# Side-chain preferences of a minibinder against a bacterial N-acetyltransferase

The target, a bacterial N-acetyltransferase, has the sequence: MVRRIENVKAAGLPWYLAEHEGDVVGYAYATKWRERSAYRFSVESTVYLRHGEGGKGLAGPLYEALIDQLRGAGVHAVIGGIAQPNEASVRLHEKLGFERVAMFKEVGKKFDRWLDVGYWELLL

The starting design, a 68-residue minibinder, has the sequence: QYRIREASKAEAKRRIKETILKQAAEDPEFGAFVRSGPTLAKAAPRLAGAHTFNPNEEEILSDFDLLQ

Predicted complex (target, then binder):
Amino acid sequence: MVRRIENVKAAGLPWYLAEHEGDVVGYAYATKWRERSAYRFSVESTVYLRHGEGGKGLAGPLYEALIDQLRGAGVHAVIGGIAQPNEASVRLHEKLGFERVAMFKEVGKKFDRWLDVGYWELLL
Amino acid sequence: QYRIREASKAEAKRRIKETILKQAAEDPEFGAFVRSGPTLAKAAPRLAGAHTFNPNEEEILSDFDLLQ
């Protein structure tokens, strides 16, 4: 009996939680980058840490857990958008092997301010 | 001390909501903000800074009525 294996787009993309004393202190997840089938091996990643958690060596292991599962699932490209400025996020991504591939000026708006968004890419 | 684990999308959203509500109970200023009815996407970044910007994050976290 042969079971059909769902591709990455159909299987649902992973979420990872970082927990401390019963609280969620960070999370990481991936979403489809584009709906067209040509892009089915590319994902956009998100990583978040609660304030005060960034200097405790948690972000790397959290993001690595997500990335390892994406690699095992056959994902080829992971794309992280980083609202600028954010030196900590840039350092985290580059430490993990991501490379900057784009800088888009004023494509985001938060708190009545226009934000540049840079994109970092990891090929798996 | 820290635990990293995989969760379903639904479980992750539930756990993030629970953390926001717990913090709202412990911090009067944050509690007042939460009672004003923000989306989960607006409330989650106020837990602390974010490392990435996902332009679809508001939609991804949109099943979010923290107060019903």
């Amino acid at each position: 009996m042969v079971r059909r294996i769902e591709n990455v787009k159909a299987a649902g993309l992973p979420w990872y939680l970082a927990e401390h004393e019963g609280d969620v202190v960070g999370y990481a997840y991936a979403t489809k980058w584009r709906e067209r089938s040509a892009y089915r091996f590319s994902v956009e990643s998100t990583v978040y840490l609660r304030h005060g958690e960034g200097g405790k060596g948690l972000a790397g292991p959290l993001y690595e857990a997500l990335i390892d599962q994406l690699r095992g699932a056959g994902v080829h490209a992971v794309i992280g958008g980083i609202a600028q400025p954010n030196e900590a996020s840039v350092r985290l991504h580059e430490k993990l092997g991501f490379e900057r591939v784009a800088m888009f000026k004023e494509v985001g708006k938060k708190f009545d301010r226009w934000l540049d968004v840079g994109y970092w890419e990891l090929l798996l | 001390q820290y635990r990293i684990r995989e969760a379903s999308k639904a479980e992750a959203k539930r756990r993030i909501k629970e953390t926001i509500l717990k913090q709202a109970a412990e911090d009067p200023e944050f509690g007042a903000f939460v009672r004003s009815g923000p989306t989960l996407a607006k409330a989650a970044p106020r837990l602390a800074g974010a490392h990435t910007f996902n332009p679809n994050e508001e939609e991804i976290l949109s099943d979010f009525d923290l107060l019903q």

The site spans two stretches of exposed target backbone and the surface between them. The binder's first strand pairs with target W15, L17 and E19, while its second strand runs beside target V47 and L49, near the helix bearing target A88, S89 and L92. Its first and fourth helices cover an aromatic patch formed by target W15, Y27 and Y29.

Every structure and binding judgement here comes from computation, and none from experiment. Each variant is compared with the parent sequence, meaning the best design up to that point. Target residues are always labelled as such; all others belong to the binder.

## The paired strands and their flanking helices

The first variant combines R3P, R15E and I16M, and computed binding goes down sharply. In the parent sequence, R3 pairs with the backbone of target E19, R15 forms a salt bridge with its side chain, and I16 rests against target Y27. The variant has no reliable pose, but proline lacks an amide hydrogen for strand pairing, and glutamate at position 15 could repel target E19.

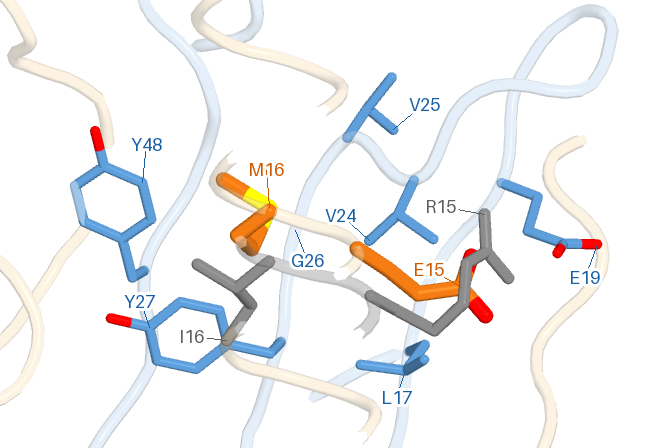
R15E and I16M near target L17, E19 and Y27, with old side chains in gray, new ones in orange and target residues in blue. Here and below, any dashes link polar atoms that lie close in one sampled model; the description keeps to bonds found in a majority of the models.

L47I with E57T leaves the score about level. L47 in the third helix gives up its packing against target Y48, and E57 in the fourth loses a hydrogen bond to target Y27. The binder shifts, and new contacts, including K13 with target W15, may compensate.

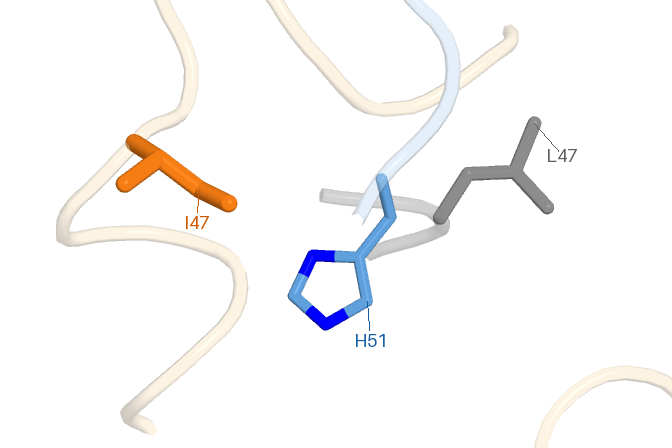
L47I near target H51, with the old binder superimposed on the new pose.

The variant carrying I16K and I60F is inferior by the score. Both isoleucines lie on the aromatic patch, I16 against target Y27 and I60 against target W15, Y29 and T31. A partly buried charge or an oversized ring could be responsible, although the variant cannot be placed with confidence.

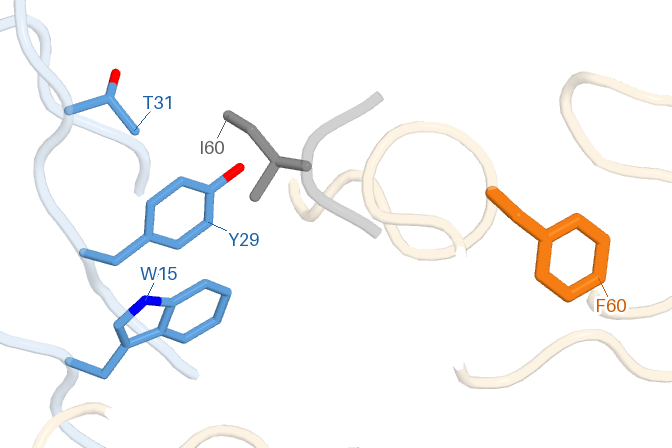
I60F beside target W15, Y29 and T31, with the variant superimposed on the earlier pose.

With Y2N, I4T and H51T, computed binding falls steeply. Y2 and I4 normally cover a largely hydrophobic surface that includes target V25, L58 and L62, while H51 lies against target V47, L49, A88 and S89. No dependable pose emerges; the smaller polar side chains plausibly weaken packing around both strands at once.

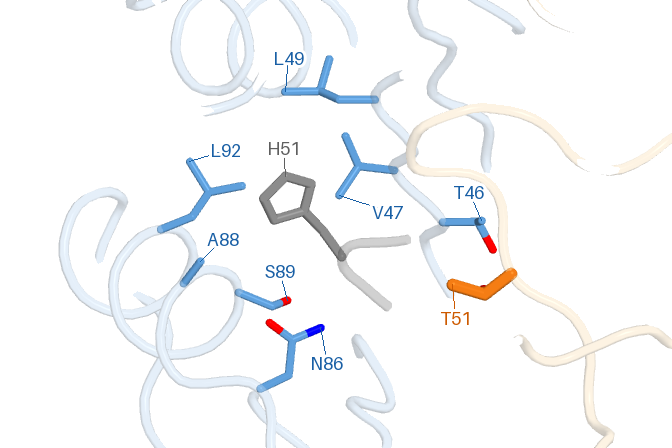
H51T near target V47, L49 and S89, with the variant overlaid on the earlier pose.

T19D and T52Q together make no appreciable difference to the score. Position 19 trades a hydrogen bond to the backbone of target V24 for a salt bridge with target R50, while Q52 loses the threonine's hold on target T46 and V47. Gains and losses appear to balance in a shifted pose.

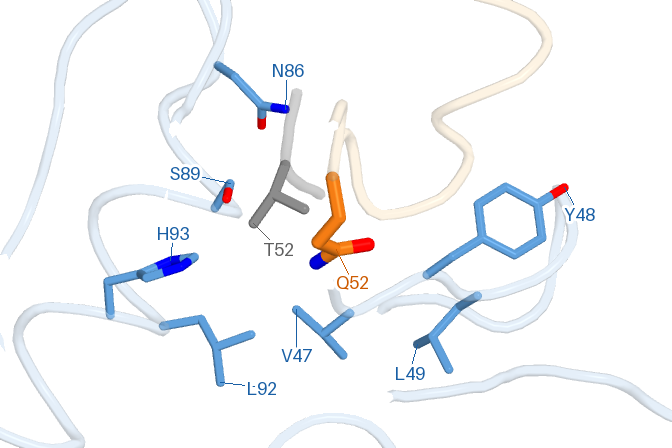
T52Q among target V47, Y48, L49 and N86.

Pairing A12G with P45E raises computed binding, and both replacements enter the parent sequence. Glycine gives up most of the alanine's contact with target W15. In the third helix, however, a proline that only grazes target Y48 becomes a glutamate that forms a salt bridge with target K110. This charge pair is the likelier source of the gain, though its effect is not isolated.

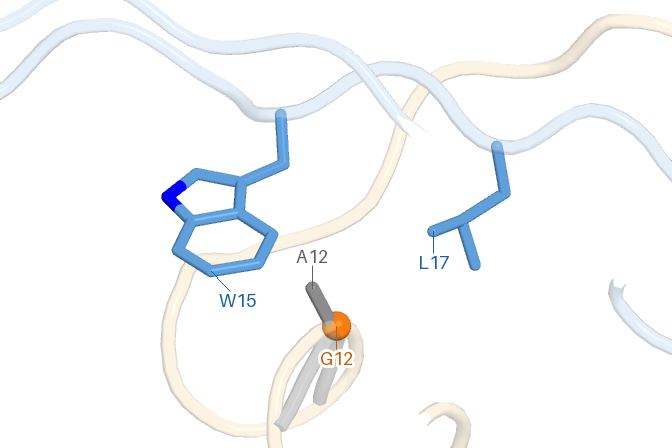
A12G beside target W15 and L17.

## The second strand and the aromatic patch

T52S with N54S is inferior by the score. In the loop after the second strand, S52 loses the threonine's hydrogen bonds to the backbone of target V47. S54 still bonds to target T46 but no longer lies against target E44. Neighbouring H51 also separates from target V47, suggesting that the original side chains help to align this segment.

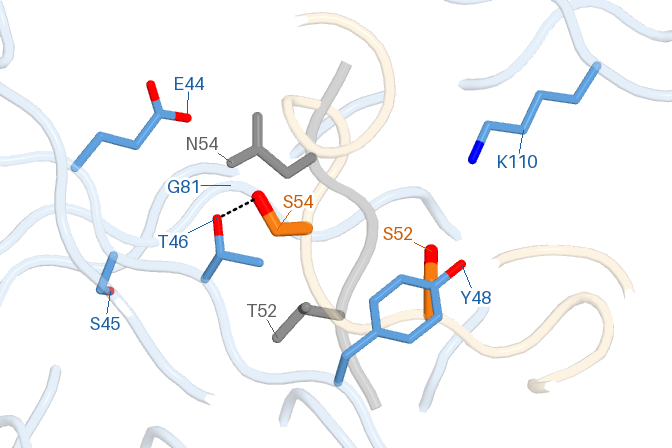
T52S and N54S near target E44, T46 and Y48, with the old binder overlaid on the new pose.

The combination of G12A and A50I is superior by the score and is carried forward. The restored alanine touches target W15 and L17. Whereas A50 offers only a backbone hydrogen bond to target N86, I50 pairs with the backbone of target L49 and reaches target A88, S89 and L92. A branched hydrophobic side chain seems to suit this helical surface, even though H51 loses its pairing with target V47.

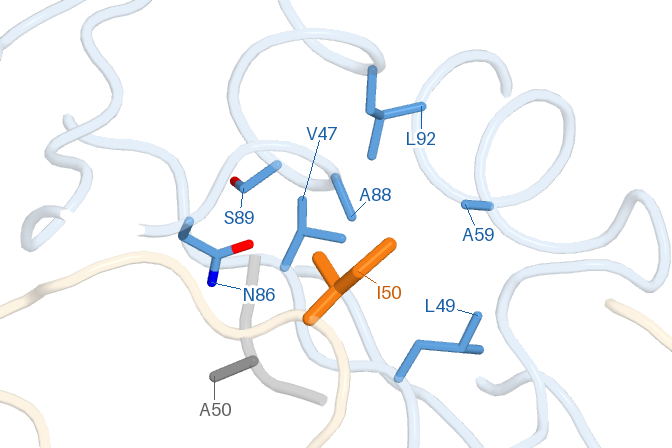
A50I with target L49, A88, S89 and L92.

When L47Y accompanies E57I, computed binding goes down by a wide margin. Y47 keeps the leucine's contacts and adds a hydrogen bond to target R50. In this parent sequence, E57 hydrogen-bonds to both target Y27 and Y29, which an isoleucine side chain cannot do. Losing those bonds is the more evident cost; the earlier, tolerated E57T removed only the bond to target Y27 and came with a shifted pose.

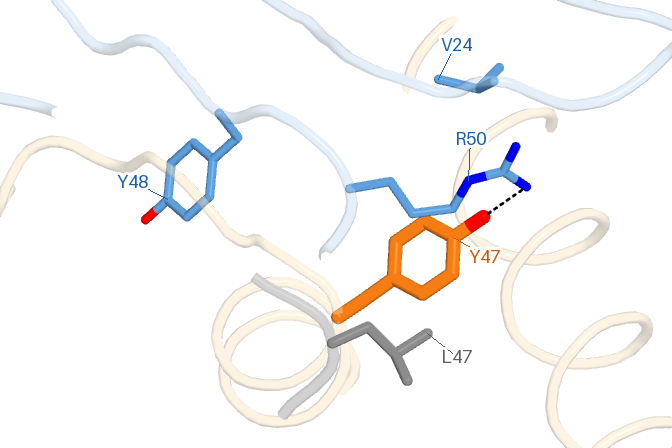
L47Y near target V24, Y48 and R50.

K9F with E57S also lowers computed binding. F9 lies against target W15 as the lysine does, but S57 bonds to neither target tyrosine. Serine is polar yet short, so the result suggests that glutamate's reach matters in this arrangement.

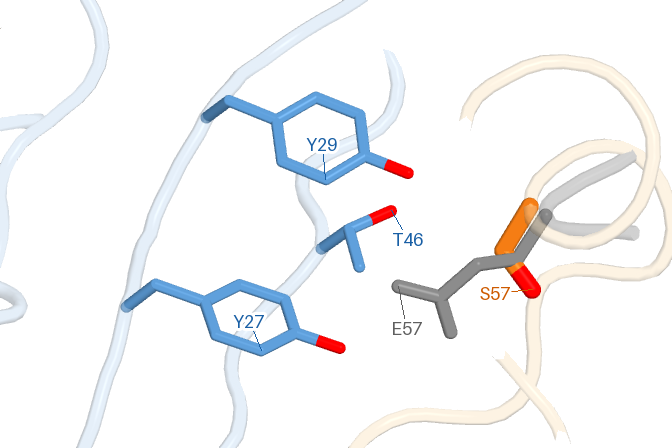
E57S near target Y27, Y29 and T46.

## The first helix and neighbouring contacts

The score is essentially unchanged by R15M and I60V. Methionine loses the salt bridge to target E19 but preserves packing against target L17 and V24, and valine still reaches target W15 and Y29. The salt bridge from position 15 therefore appears dispensable.

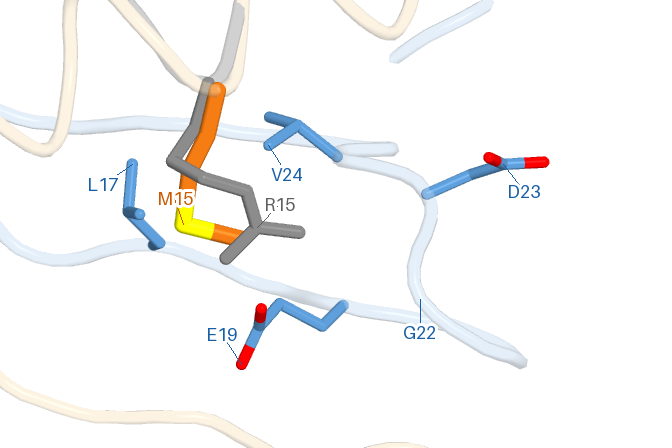
R15M beside target L17, E19 and V24.

A12F combined with R15W is far inferior by the score. F12 extends beyond the alanine's partners to target Y27 and Y29, and the tryptophan retains nonpolar contacts while losing the arginine's polar ones. Meanwhile, L61 separates from target W15. The large rings may crowd the interface and keep the helices from settling together.

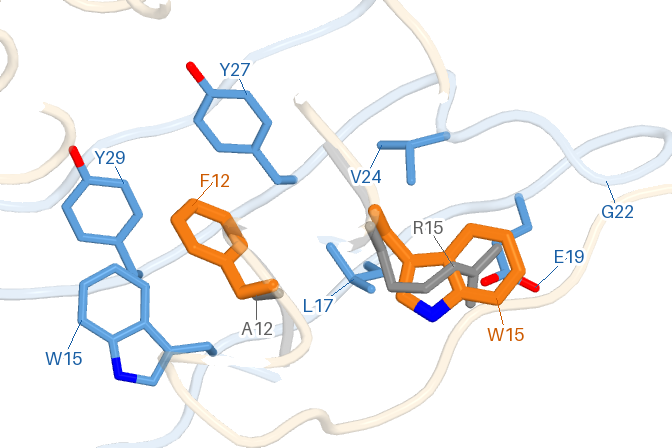
A12F and R15W among target W15, L17, V24, Y27 and Y29.

With E6Q and A48S, computed binding holds steady. Q6 remains against target P14 and Y16, adding a hydrogen bond to the latter, and S48 meets target Y48 as alanine does. Both replacements roughly preserve size, which may explain the tolerance.

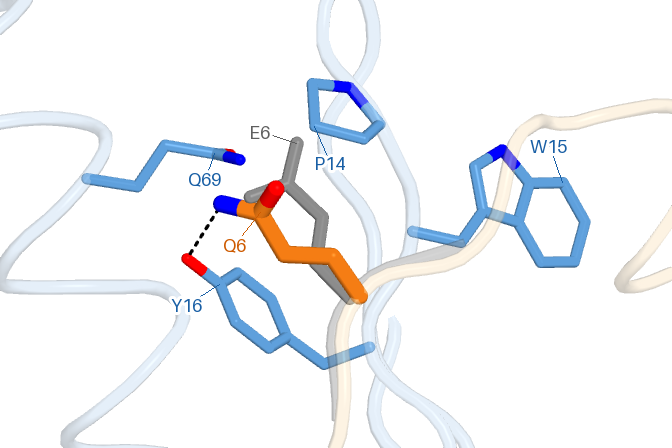
E6Q beside target P14 and Y16.

T19S and A48F likewise score on a par with the parent sequence. S19 keeps the hydrogen bond to the backbone of target V24 and adds one to target R50. F48 spreads from target Y48 across a surface including target V24, Y27 and R50, but A44 and L47 lose backbone hydrogen bonds to the target. The broader packing may simply offset those losses.

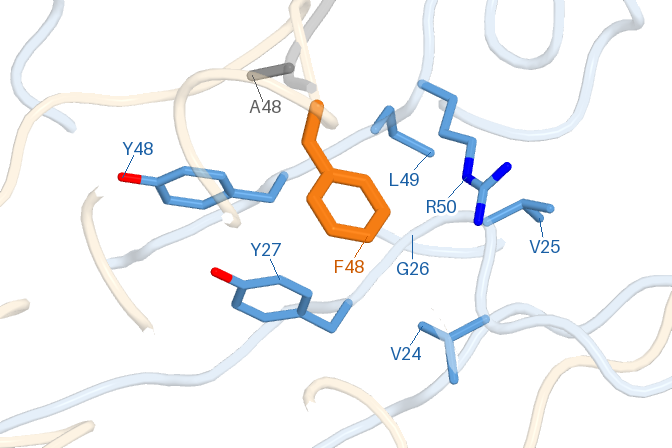
A48F with target V24, Y27, Y48 and R50.

Introducing A12I and L61V sends computed binding sharply down. I12 adds contact with target Y27, while the shorter V61 leaves target W15. Along the first helix, R15 and T19 lose packing against target L17 and V24, respectively. As with phenylalanine, bulk at position 12 may displace the helix, although neither replacement is tested alone.

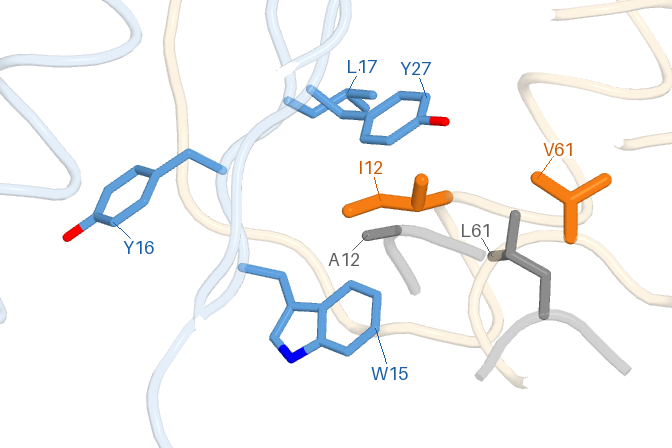
A12I and L61V near target W15, L17 and Y27.

Computed binding goes up with Q1S, R15K and Q23Y, and this variant becomes the parent sequence. Position 1 stays peripheral, and K15 retains only the packing against target L17. The clearest addition is Y23: where glutamine merely brushes target R50, tyrosine lies against target D23 and R50 and hydrogen-bonds to the arginine. A ring bearing a hydroxyl plausibly suits this charged edge, but the gain belongs to the three replacements jointly.

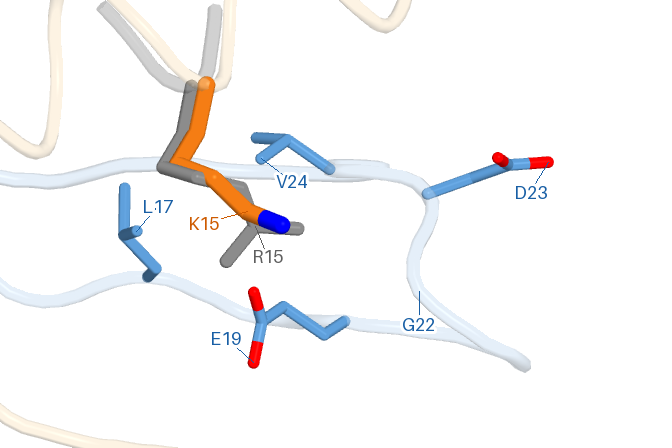
R15K near target L17, E19 and V24.

## Side chains along the strand edges

L47F, I50A and N54S together are markedly inferior by the score. F47 keeps its backbone bond to target H51 and gains contact with target R50. However, A50 vacates the surface of target A88, S89 and L92, and S54 loses the hydrogen bond to target T46. This agrees with the earlier indications favoring I50 and N54.

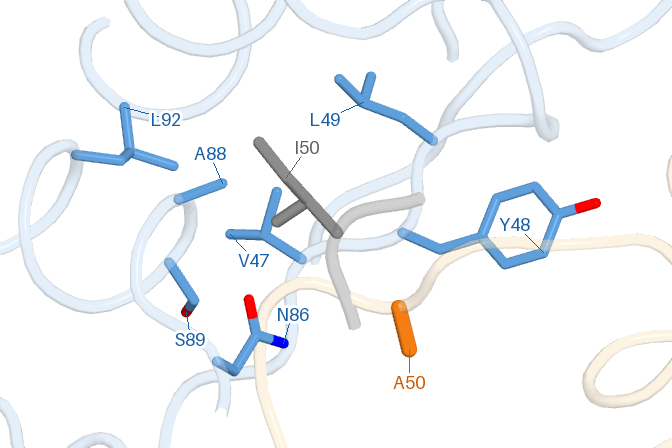
I50A near target L49, A88, S89 and L92.

A7D with L61I reduces computed binding. I61 maintains the contact with target W15, and D7 keeps its strand pairing, but the new carboxylate sits close to target E19. R3 also loses its salt bridge to that residue, making charge repulsion a reasonable explanation.

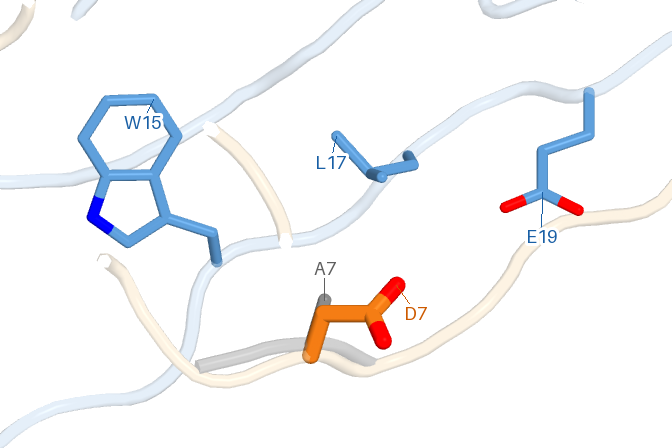
A7D beside target W15, L17 and E19.

The variant with A48S, G49E and H51L is far inferior by the score. S48 still meets target Y48, and E49 keeps the glycine's pairing with target L49 while touching target H51. L51 exchanges contact with target Y48 for target V47, L49 and S89. Elsewhere, Y2 loses target K56 and R3 its salt bridge, but the contacts do not readily explain so large a drop.

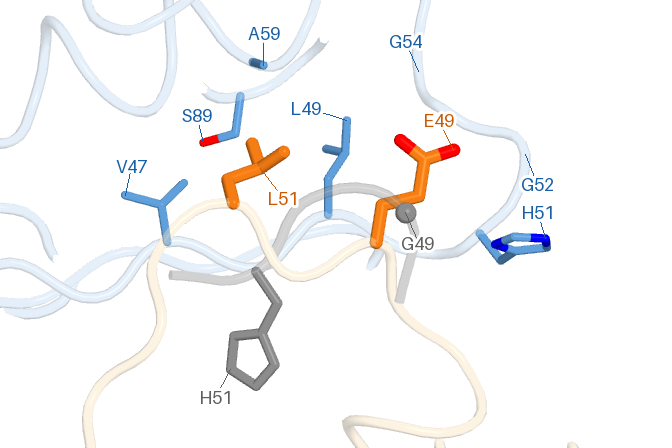
H51L and G49E among target V47, L49, H51 and S89.

## The interface as a whole

The best design carries Q1S, R15K, Q23Y, P45E and A50I. It is far superior to the starting design by the score, and its interface is predicted with confidence.

Its sequence is: SYRIREASKAEAKRKIKETILKYAAEDPEFGAFVRSGPTLAKAAERLAGIHTFNPNEEEILSDFDLLQ

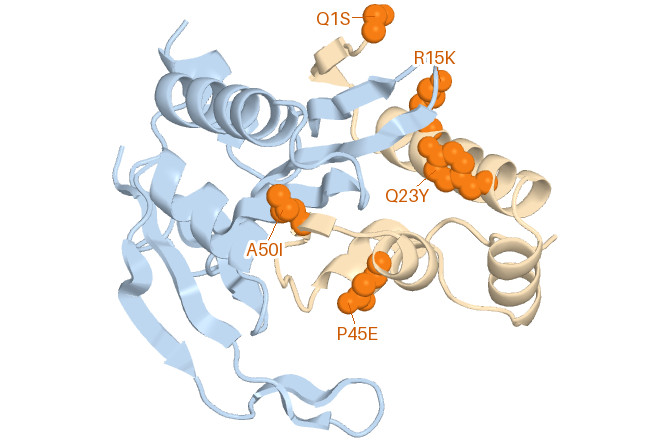
The final complex, with the target in pale blue, the binder in pale orange and side chains that differ from the start as orange spheres.

The predictions favor a binder that pairs with the target backbone at both edges of the site and supports each pairing with hydrophobic packing. Y2 and I4 serve the first strand, and I50 sets the second against target A88, S89 and L92. Between them, the preferred arrangement has a small residue at position 12 and moderately sized aliphatic side chains at positions 16, 60 and 61 over the aromatic patch.

The favored polar groups have specific partners: E45 with target K110, Y23 with target R50, E57 with target Y27 and Y29, and T52 and N54 with target V47 and T46, respectively. Positions 6, 19 and 48 appear more permissive, and position 15 accepts a long, flexible arginine, lysine or methionine.

Because the replacements come in groups, these preferences remain inferences. Within that limit, the predictions argue against bulk at position 12, acidic residues near target E19, proline in the first strand, smaller side chains at positions 2, 4, 50 and 54, and replacing G49 and H51 together.